Researcher: The target is an iron-dependent repressor from Halobacteria.

Target sequence: MTGASHYLLVLYLAEQRGSPPISPGHVADAVDRSPAATTEMLQRLEADGYLTYEPYDGATLTAEGRATAEELSETYDTLSRFFQDVFGLEEYESEAMELAGTVSPTVVDRLASTLLADTDDPSEDTEQSLSSAQSDSR

Starting nanobody, numbered sequentially along the chain: QVQLQESGGGLVQPGGSLRLSCAASGFIFSELSFRWYRQAPGEEREFVAFISASGSRANYADSVKGRFTISRDNGKNTLYLQMNSLKPEDTAVYFCVAADENLDLSWGQGTQVTVSS

Predicted starting complex, target first:
Amino acid sequence: MTGASHYLLVLYLAEQRGSPPISPGHVADAVDRSPAATTEMLQRLEADGYLTYEPYDGATLTAEGRATAEELSETYDTLSRFFQDVFGLEEYESEAMELAGTVSPTVVDRLASTLLADTDDPSEDTEQSLSSAQSDSR
Amino acid sequence: QVQLQESGGGLVQPGGSLRLSCAASGFIFSELSFRWYRQAPGEEREFVAFISASGSRANYADSVKGRFTISRDNGKNTLYLQMNSLKPEDTAVYFCVAADENLDLSWGQGTQVTVSS
């Protein structure tokens, strides 16, 4: 997925790991796009009020951009857990990133309540086959 | 495409209140985030308020904080702007703006708010 939502999510995750502004090079690498395409999207998102952009320093989310990205991050976290815990994918982060901007939060919430609840008897980890009834590990 | 229709504008005295509504159709309402913008004659559009798709996060322009409240009713597919303590400088056309999951913006046609004695 290469939409505008992908950019906001990448910026939000980067802010959690470091300090804004987030360099355009980092953004371009994370979304896998050329520097020119990345700059164009950052300028569009700035124009629409989601971030501020300084060409040599990078991007900082606005309050609106951060609020949007936080909701996307919740969707991303649910999809990541689903792909890791249910499908057992090694590349679960990249798969979750691909879908987070296109799958509705309602569908993701339904997936979590239906599929993760079925696979996670009282536990949030996939280690539940090591249940407390037979061992101490989770 | 998202279709947006504002209503609730009108003439009000300074210190008065109005509630604007925006009905949205043509997309799943709960997946949209919303903003209100306003534009006075001869001025550029000005951000007023934002509400996230879930409704859990809201932000306001400094000029309206404490006076305006953005809200949404997903059961009625309607966005609201409660405007209290209105001032002459709030006179403008108010636009409902929706963002879909690609962050593409759709604009309503606007509703006039006039604050005058």

Modeller: All structures and binding outcomes here are computed predictions, not measurements.

Researcher: The first design is R35A/L103V. In the binder's CDR1, R35 hydrogen-bonds to the target's D48 backbone and to Y50, which it also lies against. In CDR3, L103 nestles among target A4, L8 and Y50. What happens when both shrink?

Modeller: The pair is predicted to diminish binding sharply, so the starting design remains the parent. No reliable binding pose emerges. Shorter side chains probably cannot reach the same partners, but either substitution could be responsible.

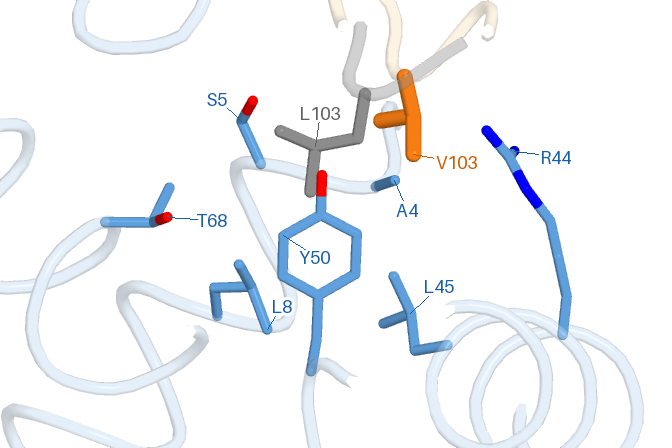
L103V is overlaid on the parent's pose near target A4, L8 and Y50, with the old side chain gray, the new one orange and target residues blue. These views use one predicted model apiece and draw its polar contacts as dashes; the description keeps to bonds found in a majority of the models.

Researcher: What about S52R/N102D? The binder's S52, in CDR2, hydrogen-bonds to target E71, and the backbone of N102, in CDR3, bonds to target R44.

Modeller: Together they are predicted to be harmful, and neither is kept. The binder's placement becomes uncertain, although both new charges look complementary to their neighbours. Arginine may be too large for the serine's space, but its effect cannot be separated from that of N102D.

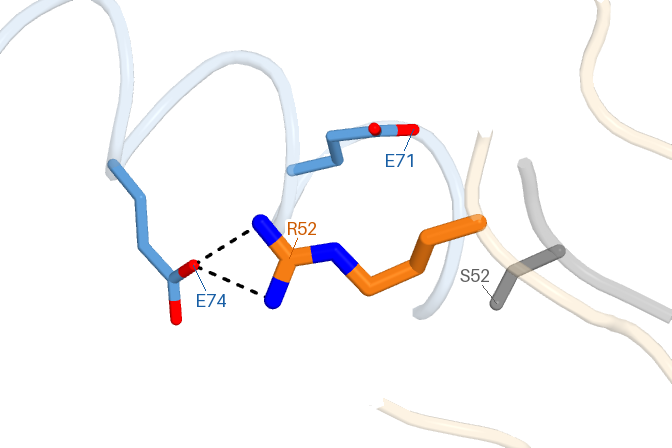
Binder substitution S52R is shown beside target E71 and E74.

Researcher: L103Y alone puts an aromatic ring where leucine meets target A4, L8 and Y50. How does it fare?

Modeller: It is predicted to destabilize the complex severely, so leucine stays. There is no dependable pose to inspect. This largely nonpolar patch may lack room for tyrosine's ring or a partner for its hydroxyl.

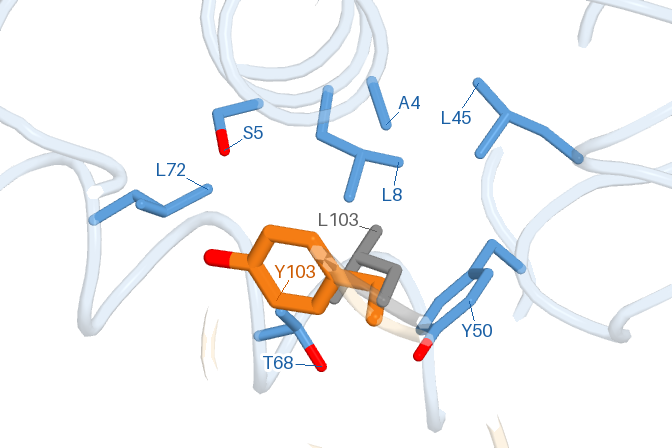
Binder substitution L103Y appears among target residues including A4, L8, L45 and Y50.

Researcher: Further along CDR3, L105 rests against target D48. What does L105W do?

Modeller: Tryptophan here is predicted to be very harmful, and the parent is unchanged. The binder has no clear docking position, perhaps because the broad, rigid indole fits poorly beside target D48 and Y50.

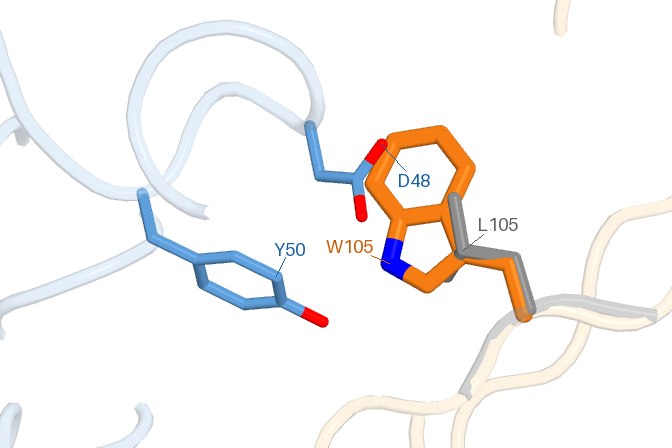
L105W is overlaid on the parent's pose beside target D48 and Y50.

Researcher: E31D shortens a CDR1 side chain that touches target S104, while keeping its charge. What follows?

Modeller: This is predicted to boost binding, and the design becomes the parent. D31 hydrogen-bonds to target S104 and T106, including the T106 backbone, and sits against S104 and P105. Binder S30 also gains a hydrogen bond to target T106, and binder E101 meets target T102. The shorter side chain seems to place its carboxylate well at the start of a target helix, where backbone NH groups are often free to donate hydrogen bonds.

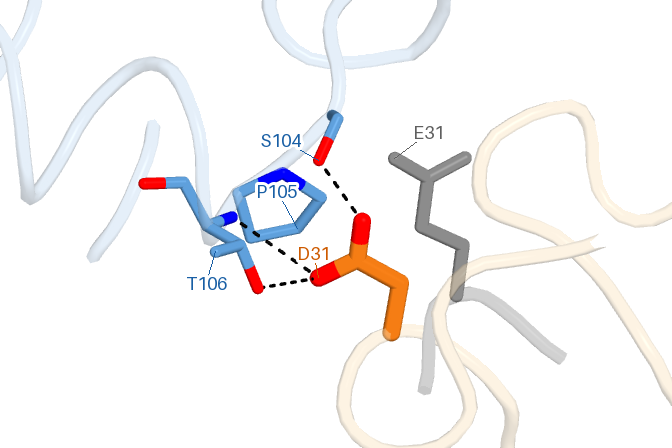
Binder substitution E31D is shown with target S104, P105 and T106.

Researcher: In this parent, E101 of CDR3 lies against the target's G101 and T102. How does E101L compare?

Modeller: It is predicted to stabilize the complex and is carried forward with E31D. L101 contacts target P105, and its backbone hydrogen-bonds to target S5. Leucine plausibly suits the nonpolar proline ring, and it avoids the cost of stripping water from a charge.

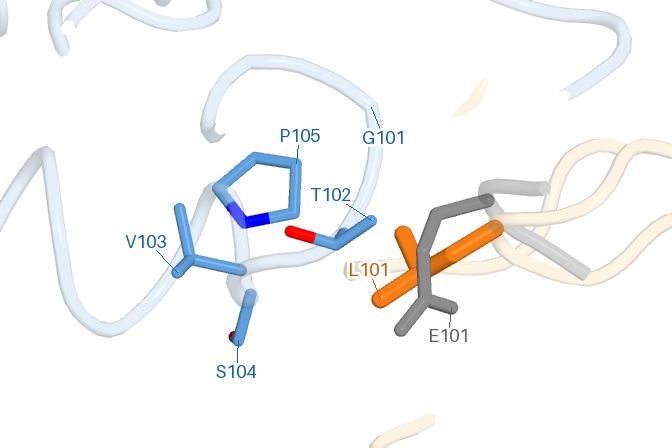
Binder substitution E101L is shown along the target stretch from G101 to P105.

Researcher: Binder D31 has its hydrogen bonds to target S104 and T106 and its contact with P105. What is the effect of D31T?

Modeller: Threonine is predicted to diminish binding, so aspartate is retained. T31 keeps only a contact with target S104. Binder S56 loses a hydrogen bond to target E71, and binder L101 leaves P105, though binder R57 gains contact with target E70 and a salt bridge to E74. Taken with the glutamate result, this suggests the site favors a carboxylate on a short side chain.

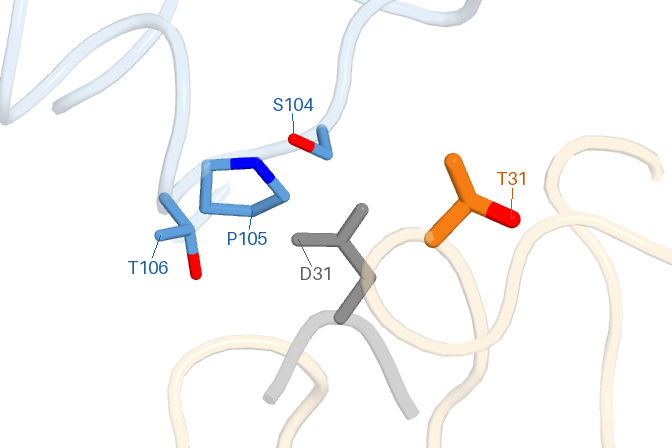
Binder substitution D31T appears beside target S104, P105 and T106.

Researcher: F50L/L103S changes two hydrophobic binder residues. F50, in CDR2, leans on target E64 and A67, while L103 meets target A4, L8 and Y50. What is the outcome?

Modeller: The combination is predicted to destabilize the complex greatly and is dropped. No trustworthy pose is found. Serine would offer the nonpolar patch little, which fits a preference for leucine, but losing the F50 ring could matter too.

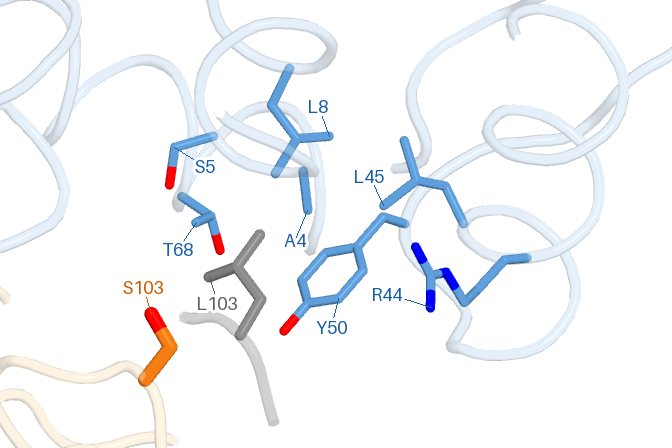
Binder substitution L103S is drawn with target residues including A4, L8 and Y50.

Researcher: And N59M, at a CDR2 position touching target A63?

Modeller: That substitution is predicted to be harmful, and the parent stands. Methionine still touches A63, and binder R57 gains contact with target E70. In CDR1, however, S30 loses its hydrogen bond to target T106, while D31 loses P105 and the T106 backbone. The local contacts do not explain these losses elsewhere.

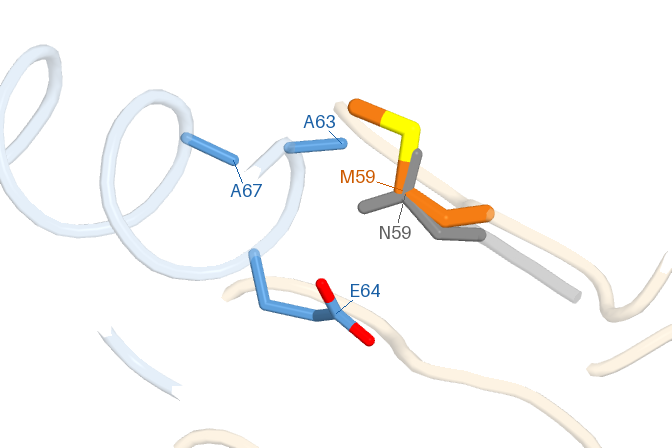
Binder substitution N59M is shown near target A63, E64 and A67.

Researcher: In CDR2, S56 hydrogen-bonds to target E71, and in CDR3, A99 only grazes target Y50. What does S56R/A99V bring?

Modeller: The design is predicted to diminish binding and is set aside. R56 forms salt bridges with target E74 and D109, binder R57 gains contacts with E70 and E74, and V99 still just brushes Y50. Meanwhile binder D31 loses its bond to the target T106 backbone, L101 parts from target P105, and N102 loses its backbone bond to target R44. Those losses may outweigh the new charge pairs, though neither substitution can be singled out.

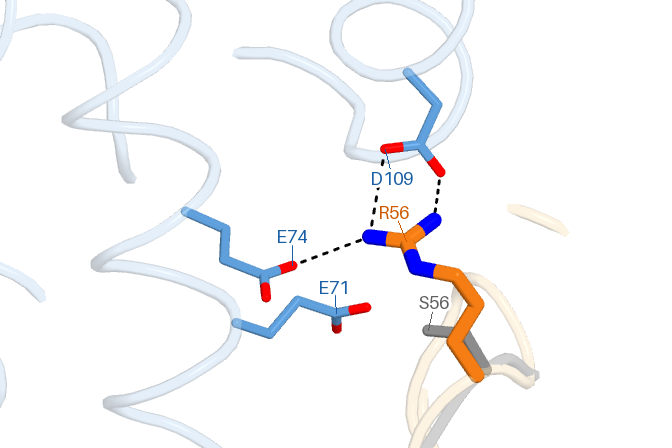
S56R is shown near target E71, E74 and D109, with the parent binder overlaid on the new pose.

Researcher: R35L alone replaces the binder arginine that hydrogen-bonds to target Y50 and the D48 backbone. How does leucine do?

Modeller: It is predicted to be highly harmful, so R35 stays. The binder cannot be placed with confidence. Leucine is shorter and its side chain cannot donate hydrogen bonds, which probably leaves those polar partners unsatisfied.

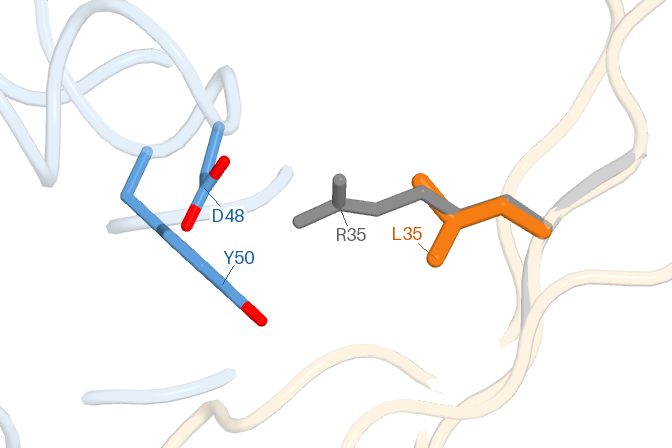
R35L is overlaid on the parent's pose next to target D48 and Y50.

Researcher: That arginine also lies against the ring of target Y50. What about an aromatic residue, with R35F?

Modeller: Phenylalanine is predicted to diminish binding drastically and is not adopted. Again the pose is unresolved. A flat surface is apparently not enough, and every replacement at this position is consistent with a need for arginine's reach, charge or hydrogen bonding.

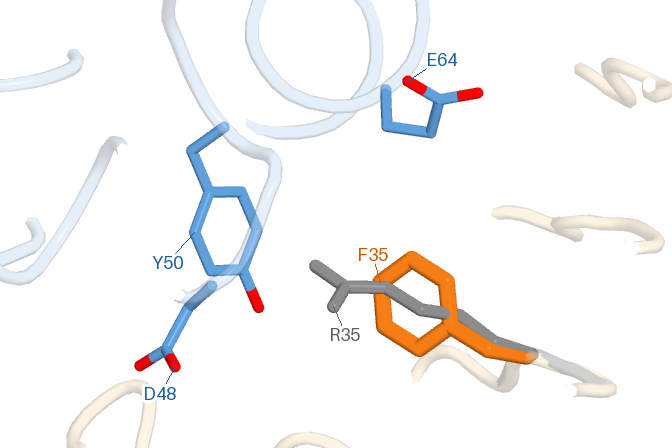
R35F is overlaid on the parent's pose near target D48, Y50 and E64.

Researcher: F34M/L105K alters F34 in CDR1, which has no consistent target contact, and L105 in CDR3, which rests on target D48. What is predicted?

Modeller: The pair is predicted to be helpful, and both enter the parent. M34 still has no steady partner on the target. K105 hydrogen-bonds to the target D48 backbone, lies against Y50 and forms a salt bridge with E64. Binder R35 trades its D48 bond for a salt bridge to target E64 and a hydrogen bond to T68, while binder D31 loses target P105 and the T106 backbone. Lysine seems well matched to this acidic area, but a contribution from M34 cannot be excluded.

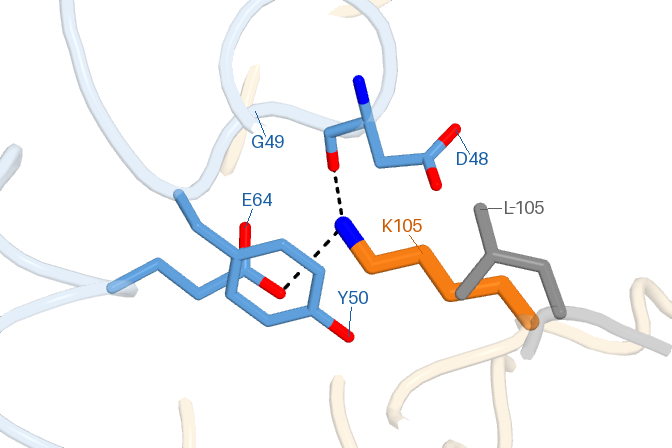
Binder substitution L105K is shown with target D48, G49, Y50 and E64.

Researcher: With binder K105 now engaging target D48, Y50 and E64, what does K105V do?

Modeller: Valine is predicted to destabilize the complex strongly, so lysine is kept. No convincing pose remains. Valine lacks both lysine's charge and its length. Since leucine supports a pose in earlier designs and tryptophan does not, reach without great bulk probably matters, beyond any role of charge.

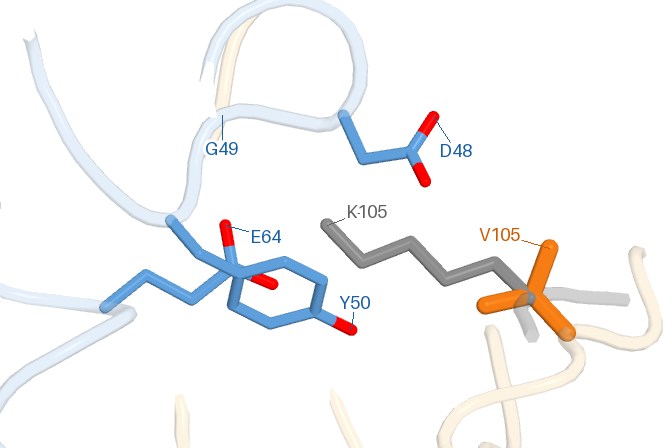
Binder substitution K105V appears beside target D48, G49, Y50 and E64.

Researcher: In CDR2, R57 lies along target E70 and E74 and forms salt bridges with both. How does R57K compare?

Modeller: It is predicted to be harmless, with binding about unchanged, and the parent keeps arginine. K57 preserves both salt bridges without the accompanying packing. Positive charge therefore seems more important here than arginine's particular shape.

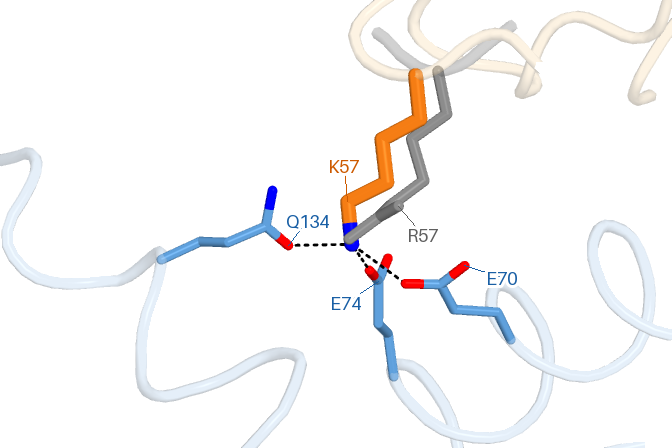
Binder substitution R57K is shown with target E70, E74 and Q134.

Researcher: Which design is best overall?

Modeller: The one carrying E31D/F34M/E101L/L105K. Together these substitutions are predicted to boost binding greatly over the start, and the interface is modelled with confidence.

Final sequence: QVQLQESGGGLVQPGGSLRLSCAASGFIFSDLSMRWYRQAPGEEREFVAFISASGSRANYADSVKGRFTISRDNGKNTLYLQMNSLKPEDTAVYFCVAADLNLDKSWGQGTQVTVSS

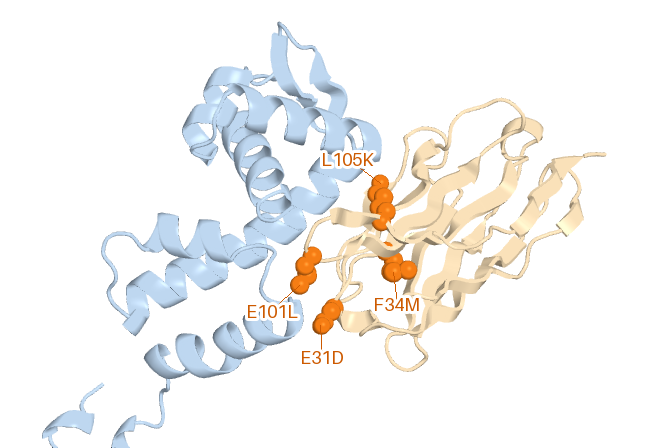
The whole final complex shows the target in pale blue and the binder in pale orange, with side chains that differ from the start as orange spheres.

Researcher: What does this target want from a binder?

Modeller: The predictions favor long, positively charged side chains facing its acidic surface. Binder R35 and K105 converge on target E64, with R35 also reaching T68 and K105 reaching D48 and Y50. At binder position 57, either arginine or lysine pairs with target E70 and E74.

They also favor leucine at binder position 103, against target A4, L8 and Y50, and leucine over glutamate at 101, which ends up beside target T102. At binder position 31, aspartate suits target S104 and T106 better than glutamate or threonine. The binder's aromatic Y37, F47 and F50 cover the target helix from E64 to T68, though none is varied alone.

The predictions argue against hydrophobic replacements for binder R35, tyrosine at 103, tryptophan or valine at 105, and methionine at 59. Smaller residues at 103 also look risky, but appear only alongside other substitutions. Extra salt bridges are no guarantee, so a new contact should be weighed against what the rest of the interface gives up.